# Editing an antibody Fv against a Breoghania monooxygenase family protein

The target is an antibiotic biosynthesis monooxygenase family protein from Breoghania sp.

Target sequence, possibly a single domain: MSNLFSIVEITIKPQQRGAYLDPLRELLRKGATSGAFLSQKIHINPRKPSTVVVTLRWTSEEAMRAFQNSDLIHDFLNETAGCLAGPSIYKTFTIESEQTLL

Starting binder, numbered sequentially along each chain: VH: QVQLVQSGAEVKKPGASVKVSCKASGYTFTRLFIHWVRQAPGQGLEWIGEFFVGSGVTNYNEKFKSKATMTVDTSTNTAYMELSSLRSEDTAVYYCASWELTLFYHTDEYWGQGTLVTVSS VL: DIQMTQSPSSLSASVGDRVTITCSASSSIEAVYWYQQKPGKAPKLLIYDTSTLQSGVPSRFSGSGSGTDYTFTISSLQPEDIATYYCQQAYDDPSTFGQGTKVEIK

Backbone model:
Amino acid sequence: MSNLFSIVEITIKPQQRGAYLDPLRELLRKGATSGAFLSQKIHINPRKPSTVVVTLRWTSEEAMRAFQNSDLIHDFLNETAGCLAGPSIYKTFTIESEQTLL
Amino acid sequence: QVQLVQSGAEVKKPGASVKVSCKASGYTFTRLFIHWVRQAPGQGLEWIGEFFVGSGVTNYNEKFKSKATMTVDTSTNTAYMELSSLRSEDTAVYYCASWELTLFYHTDEYWGQGTLVTVSS
Amino acid sequence: DIQMTQSPSSLSASVGDRVTITCSASSSIEAVYWYQQKPGKAPKLLIYDTSTLQSGVPSRFSGSGSGTDYTFTISSLQPEDIATYYCQQAYDDPSTFGQGTKVEIK
Repeated sequence: MSNLFSIVEITIKPQQRGAYLDPLRELLRKGATSGAFLSQKIHINPRKPSTVVVTLRWTSEEAMRAFQNSDLIHDFLNETAGCLAGPSIYKTFTIESEQTLL
Repeated sequence: QVQLVQSGAEVKKPGASVKVSCKASGYTFTRLFIHWVRQAPGQGLEWIGEFFVGSGVTNYNEKFKSKATMTVDTSTNTAYMELSSLRSEDTAVYYCASWELTLFYHTDEYWGQGTLVTVSS
Repeated sequence: DIQMTQSPSSLSASVGDRVTITCSASSSIEAVYWYQQKPGKAPKLLIYDTSTLQSGVPSRFSGSGSGTDYTFTISSLQPEDIATYYCQQAYDDPSTFGQGTKVEIK
């Protein structure tokens, strides 16, 4: 079980959020089907319509690299380029501790 | 090492056209957004438009839609902007700038050195 | 089109001074970019998305703001900071720049 965790902050044109989210959901569905992620979440901020954040816990470093280099990513970027207002911010961490509370 | 290298200065007469080049290196060219910006002598910056290489998606400032045409040549990793029907008001330095579209690593924005286009009779 | 208005148009300050430049949008926007342009050179992006520094940009540069009002600060002016500074909005088409603020040393 990998402890690799990534945050992607995506900056979009505010009127394009719906058009961006549909392809994004499909990309993440395909990644999950291929075994890329242990978890994936899409986050929005109602006060910042231009911001979409994706958080990913990777199955492994190998699975992460395979997904990142896939034709799925290239196709997604080409499909969604018109929605973007600027560069994304990408950060990767090692999960140091985690507790699930019930 | 990311670089944008632009073509040299041009002197043109009114009514002519000019094609400015912007050669990219240190990038995956098909992932680039290319922006074109101009600066008339002693003036501020004016955005002309943007071009995404991978899909060909373009977005022009309406002011420049009949003046500027953005194209790319992926075999030489070069972006072009052609300016038509040049007038003296088009005298400016023309810049290309780029950033790499990705989800999975940090990217910065880089600028070419600029191309002076002078339009005079 | 969203008009971006910078204030002041020019300023002179001493080395070590705190310098503040403001940028006002004609309508609400989500973020600005800040550029430095030295004479005869291309603009250089310093601050992305209001407050995020581009790689290699010194920490004396900072940005803040929201809505229509944005601020760029140099906490301790250095001789190499002599330049014209521009704000930009890229969220509403067409992208537009402020008119620039020339910063000089006294």

All structures and binding outcomes here are computed predictions, not measurements.

## Step 1: VH p.Ser55Ala

VH Ser55 in CDR-H2 rests against target Asn78. What happens without its hydroxyl?

Prediction: Alanine ranks far lower, so the starting binder remains the working design. No reliable pose emerges, though a polar group may matter beside Asn78.

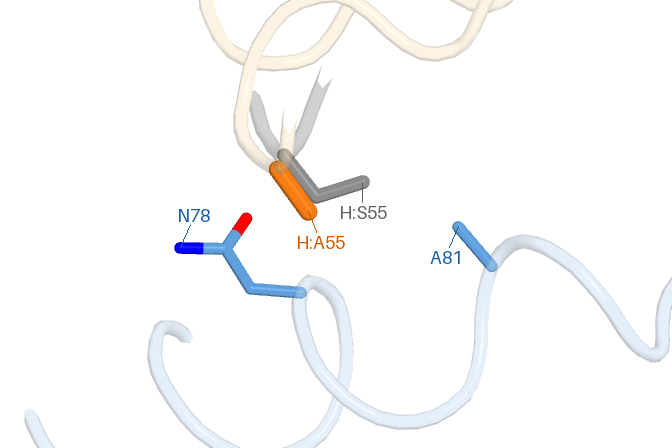
VH p.Ser55Ala, with the old side chain gray, the new one orange, and target Asn78 and Ala81 blue. Throughout, dashed lines are the polar contacts of just the one model drawn; some don't hold up in repeat predictions, and the text doesn't count them.

## Step 2: VH p.Leu103Lys / VL p.Tyr48Phe

VH Leu103 in CDR-H3 contacts target Val8, Ile10 and Phe76, while framework VL Tyr48 meets target Ile89. How do lysine and phenylalanine compare?

Prediction: The pair is expected to reduce affinity sharply and is dropped. The binder's placement is uncertain. Burying a charge among hydrophobic residues is a plausible cause, but neither edit is tested alone.

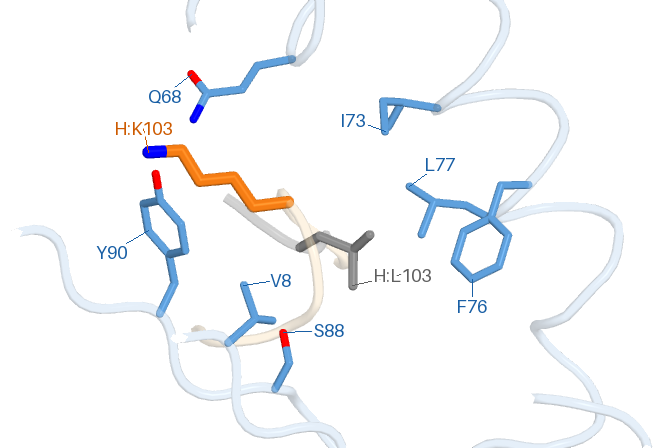
VH p.Leu103Lys, overlaid on the earlier pose, near target Val8, Phe76 and Leu77.

## Step 3: VH p.Tyr105Phe / VL p.Thr52Val

VH Tyr105 in CDR-H3 grazes target Tyr90, and VL Thr52 in CDR-L2 grazes target Ile89. What if both become more hydrophobic?

Prediction: The rank is about level, and neither edit is kept. Valine settles against Ile89, while phenylalanine still only skims Tyr90. Both hydroxyls seem dispensable.

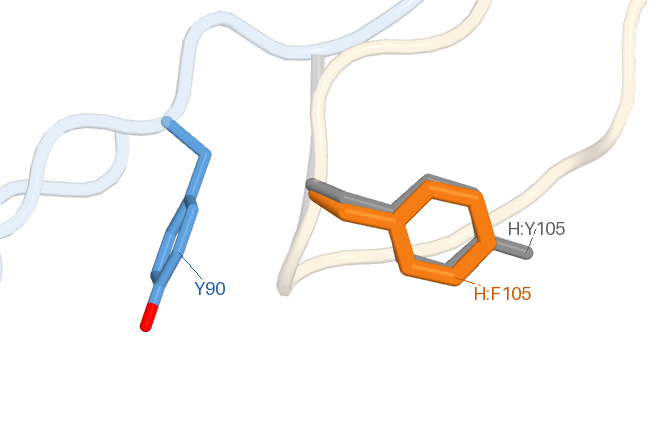
VH p.Tyr105Phe beside target Tyr90.

## Step 4: VH p.Arg31Gly / VH p.Leu103Tyr

VH Arg31 in CDR-H1 just reaches target His74, and VH Leu103 sits against target Val8, Ile10 and Phe76. What follows from shrinking one and enlarging the other?

Prediction: The edits are predicted to weaken binding greatly and are discarded. No dependable pose results. Tyrosine may crowd the site, or glycine may loosen its loop.

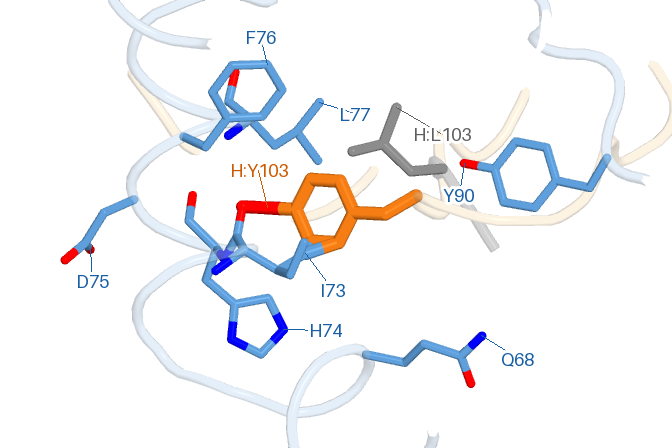
VH p.Leu103Tyr near target Ile73, Phe76 and Leu77.

## Step 5: VH p.Phe104Met

VH Phe104 in CDR-H3 nestles among target Trp58, Phe67, Gln68, Ile73 and Tyr90. How does flexible methionine fare?

Prediction: It ranks lower, so phenylalanine stays. Methionine retains Phe67, Gln68 and Ile73 but loses Trp58 and Tyr90. The missing aromatic packing probably outweighs new VL contacts elsewhere.

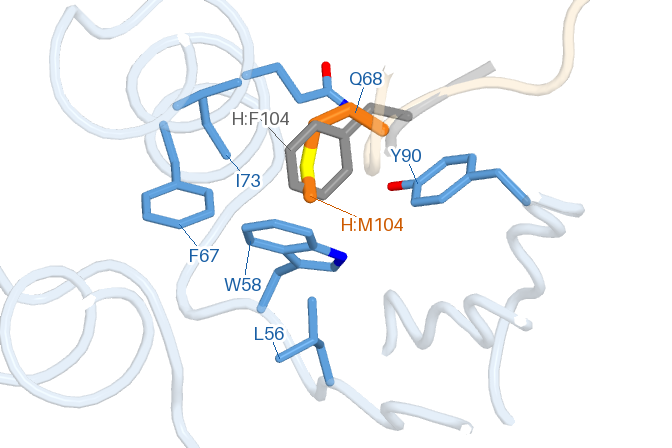
VH p.Phe104Met among target Trp58, Phe67 and Tyr90.

## Step 6: VH p.Tyr105Lys / VL p.Glu30Asp

VH Tyr105 skims target Tyr90. VL Glu30 in CDR-L1 lies along target Lys48, Pro49 and Ser50, hydrogen-bonding to that serine's backbone and side chain. What do a lysine and a shorter acid do?

Prediction: Together they are expected to enhance affinity, and both enter the working design. Aspartate preserves glutamate's contacts, and lysine brushes target Ser88 and Tyr90. VL Asp49 gains a salt bridge to target Lys48, and VL Tyr91 reaches target Pro14. VL may sit more snugly, though neither edit can be credited alone.

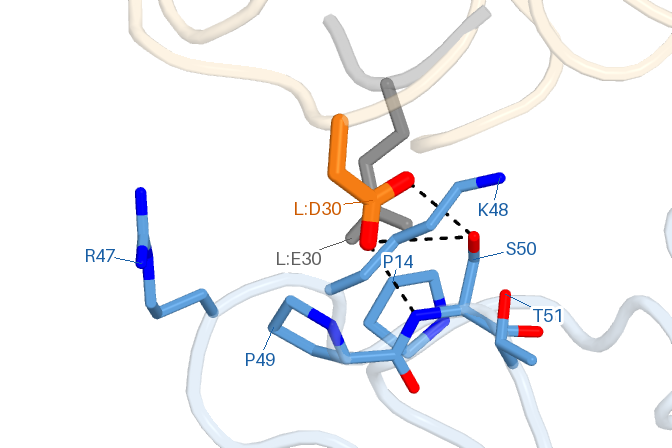
VL p.Glu30Asp beside target Lys48, Pro49 and Ser50.

## Step 7: VH p.Phe104Val / VL p.Asp30Ser

VH Phe104 fills its aromatic pocket, now also touching target Val8, while VL Asp30 holds target Lys48 through Ser50. What if both shrink?

Prediction: This is expected to hurt badly and is not adopted. Valine touches only target Trp58 and Gln68, with a backbone hydrogen bond to the latter. Serine keeps just a hydrogen bond to Ser50. VH Leu103 trades target Val8 for Ile73, and VH Arg31 bonds to Gln68's backbone. Lost packing at either site could be responsible.

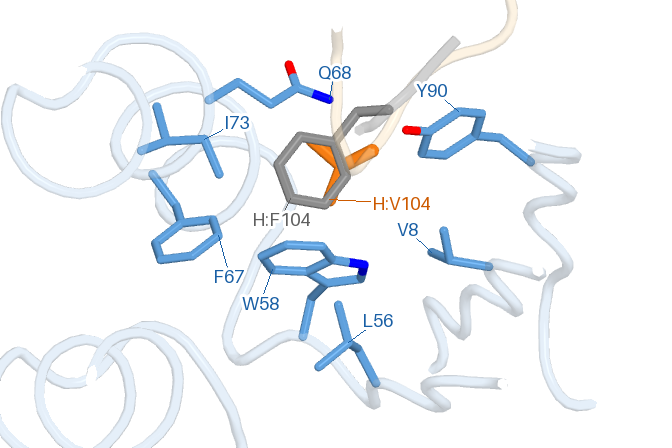
VH p.Phe104Val near target Trp58, Phe67 and Gln68.

## Step 8: VL p.Asp30Tyr

VL Asp30 hydrogen-bonds to target Ser50 and touches Lys48 and Pro49. How does an aromatic ring compare?

Prediction: Tyrosine is predicted to diminish binding, so aspartate stays. The ring lies against target Pro14 and Pro49, and VL Tyr91 gains a backbone hydrogen bond to target Gln15. Losing the Ser50 bonds and the salt bridge from VL Asp93 to target Lys13 probably costs more.

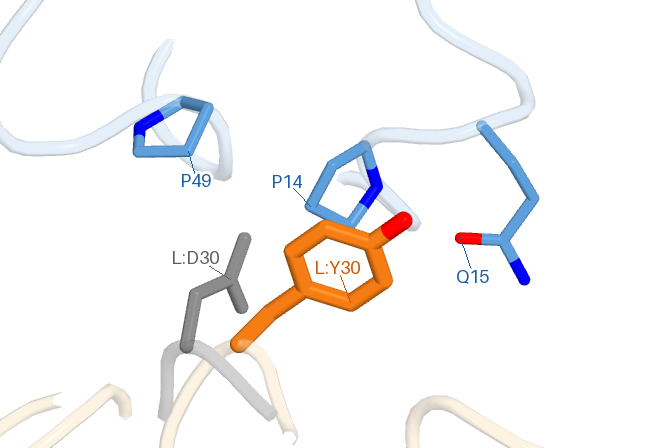
VL p.Asp30Tyr near target Pro14, Gln15 and Pro49, with the old binder overlaid on the new pose.

## Step 9: VH p.His106Phe

VH His106 in CDR-H3 hydrogen-bonds to the backbone of target Ser88. What does a nonpolar ring change?

Prediction: Expected affinity is much the same, and histidine stays. Phenylalanine gives up the bond and leans on target Ile89, apparently an even trade.

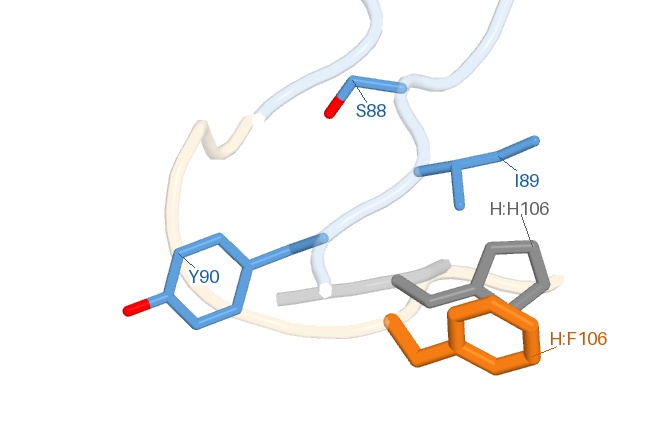
VH p.His106Phe beside target Ser88, Ile89 and Tyr90.

## Step 10: VL p.Asp93Tyr

VL Asp93 in CDR-L3 forms a salt bridge with target Lys13. What happens with neutral tyrosine?

Prediction: The variant ranks lower and is set aside. Tyrosine touches and hydrogen-bonds to Lys13, which seems a poor substitute for paired charges.

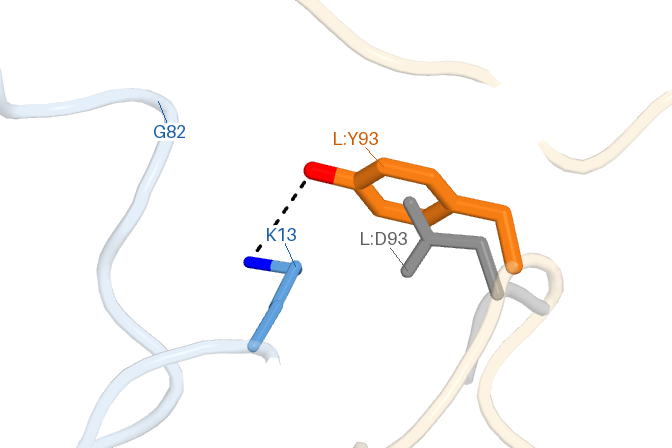
VL p.Asp93Tyr near target Lys13 and Gly82.

## Step 11: VL p.Asp92Tyr

Neighbouring VL Asp92 hardly reaches target Gln15. How does the same substitution fare here?

Prediction: It is predicted to boost binding and joins the working design. Tyrosine rests on target Pro14, and VH Leu103 gains target Leu77. Aromatic rings pair well with proline, and this aspartate probably contributes little.

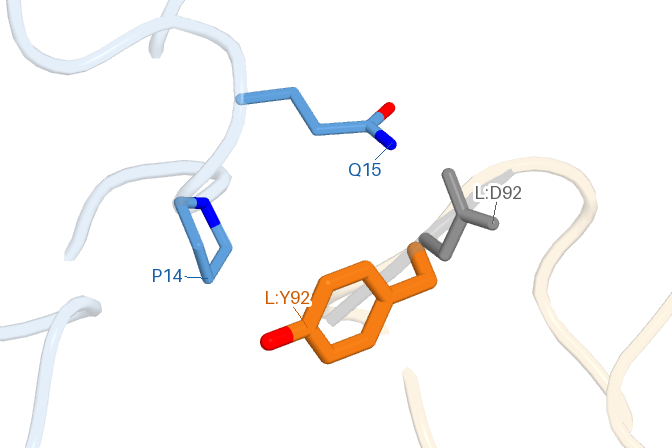
VL p.Asp92Tyr beside target Pro14 and Gln15.

## Step 12: VH p.Trp99Glu

VH Trp99 in CDR-H3 covers target Leu84, Gly86 and Pro87. What does an acid do in its place?

Prediction: Glutamate is expected to reduce affinity severely and is rejected. The complex cannot be modelled reliably, but this uncharged patch likely favors a broad ring over a carboxylate.

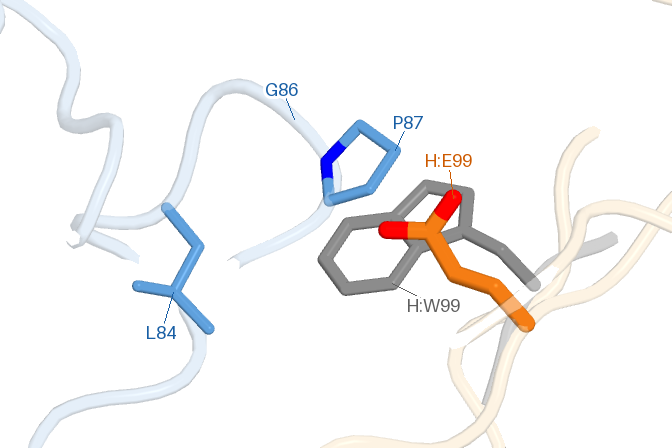
VH p.Trp99Glu near target Leu84, Gly86 and Pro87.

## Step 13: VH p.Val57Tyr

VH Val57 in CDR-H2 makes marginal contact with target Gly82. What comes of a longer side chain?

Prediction: Tyrosine is predicted to strengthen binding and is carried forward. It lies against Gly82 and hydrogen-bonds to target Lys13, although VH Phe33 loses target Leu84. Glycine's lack of a side chain probably leaves room for the ring.

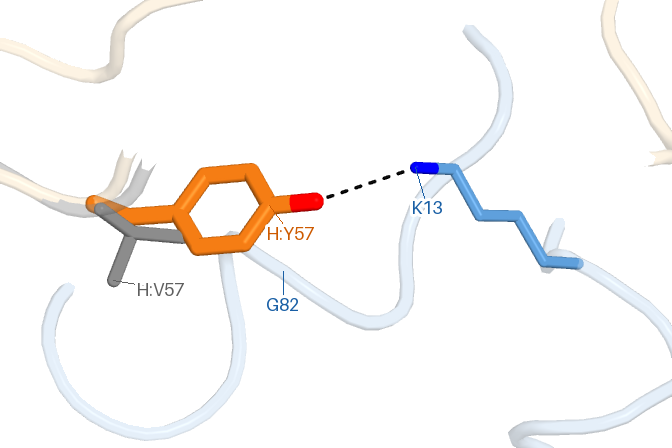
VH p.Val57Tyr near target Lys13 and Gly82.

## Step 14: VH p.Phe104Gly

VH Phe104 contacts target Val8, Trp58, Phe67, Gln68, Ile73 and Tyr90. What if its side chain is removed?

Prediction: The edit is expected to hurt and is dropped. Glycine only grazes Gln68 and Tyr90, presumably leaving the pocket unfilled.

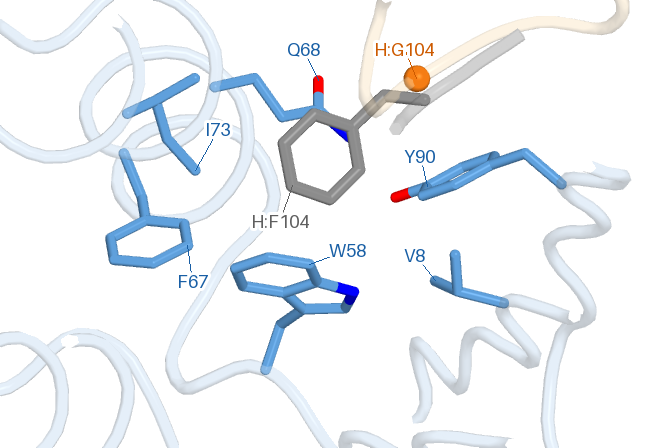
VH p.Phe104Gly near target Trp58, Gln68 and Tyr90.

## Step 15: VH p.Gly54His / VH p.Phe104Ile

VH Gly54 in CDR-H2 brushes target Asn78, while VH Phe104 occupies the aromatic pocket. How do histidine and isoleucine perform?

Prediction: The pair ranks far lower and is discarded. Histidine touches and hydrogen-bonds to Asn78, but isoleucine keeps only target Gln68, and VH Leu103 loses target Val8. Branched side chains may fit this pocket poorly, though isoleucine, like valine earlier, comes with a second edit.

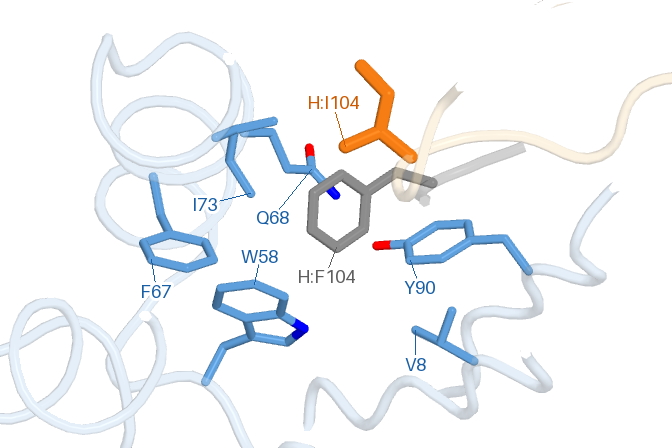
VH p.Phe104Ile near target Val8, Trp58 and Gln68.

## Step 16: VL p.Asp49Ser

VL Asp49 in CDR-L2 forms a salt bridge with target Lys48 but sits near negatively charged target Glu9. What does removing its charge do?

Prediction: The rank scarcely moves, and the working design stands. Serine has no lasting target contact, so lost attraction and relieved repulsion may cancel.

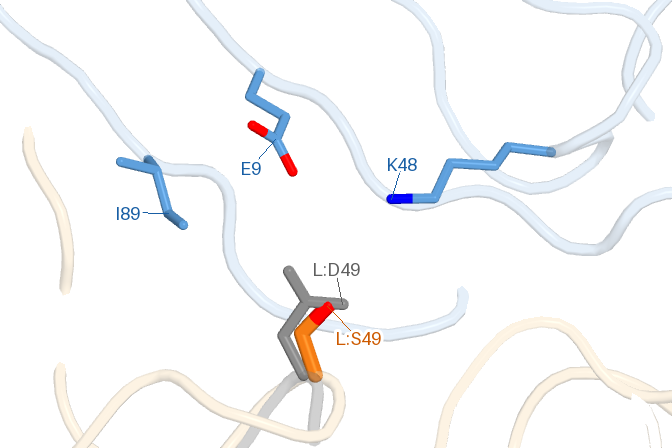
VL p.Asp49Ser near target Glu9, Lys48 and Ile89.

## Step 17: VH p.Arg31Lys / VH p.Leu103Gln

VH Arg31 now touches target Leu77, and VH Leu103 meets target Val8, Ile10, Phe76 and Leu77. What do lysine and glutamine change?

Prediction: They are predicted to diminish binding and are not kept. Lysine makes no stable contact. Glutamine retains Ile10 and Leu77 and hydrogen-bonds to target Ser88, while VH Thr102 loses its backbone bond to that serine. Reduced hydrophobic packing is a plausible cause, but either edit could contribute.

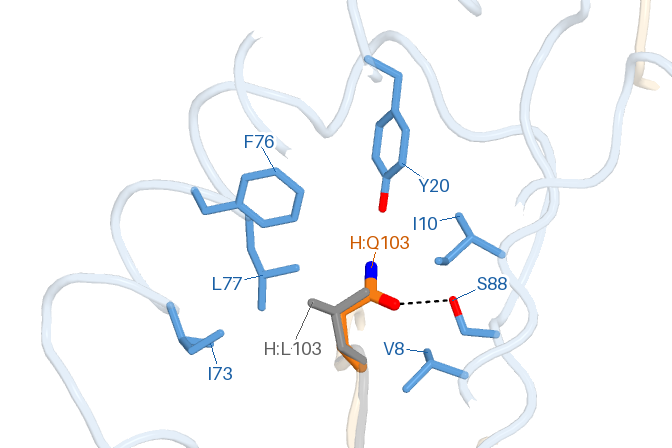
VH p.Leu103Gln near target Ile10, Leu77 and Ser88.

## The final design

The best design carries VH p.Val57Tyr / VH p.Tyr105Lys / VL p.Glu30Asp / VL p.Asp92Tyr. It ranks far higher than the start, and its interface is predicted with confidence.

Final sequence: VH: QVQLVQSGAEVKKPGASVKVSCKASGYTFTRLFIHWVRQAPGQGLEWIGEFFVGSGYTNYNEKFKSKATMTVDTSTNTAYMELSSLRSEDTAVYYCASWELTLFKHTDEYWGQGTLVTVSS VL: DIQMTQSPSSLSASVGDRVTITCSASSSIDAVYWYQQKPGKAPKLLIYDTSTLQSGVPSRFSGSGSGTDYTFTISSLQPEDIATYYCQQAYYDPSTFGQGTKVEIK

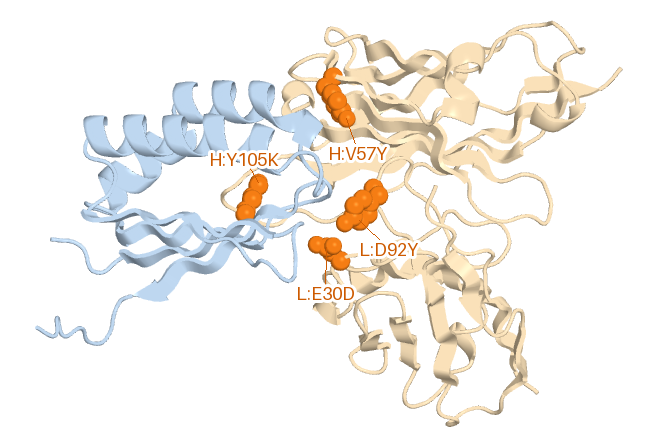
The final complex, with the target pale blue, the binder pale orange and the changed side chains as orange spheres.

## What this target wants from a binder

The predictions favor a hydrophobic CDR-H3: a broad ring at VH 99 over target Gly86 and Pro87, an aromatic ring at VH 104 against target Trp58, Phe67 and Tyr90, and probably leucine at VH 103. VH Phe33, Phe52 and Leu101, never edited, add packing around target Ala81.

Around this core, they favor serine at VH 55 beside target Asn78, an acid at VL 30 bonding to target Ser50, and aspartate at VL 93, which joins VH Glu50 in pairing with target Lys13. Tyrosine is favored at VH 57 and VL 92, where it turns marginal contact into packing on target Gly82 and Pro14, respectively.

The predictions argue against shrinking VH Phe104, putting charged or polar groups into the hydrophobic core, and replacing the well-engaged acids at VL 30 and 93 with tyrosine.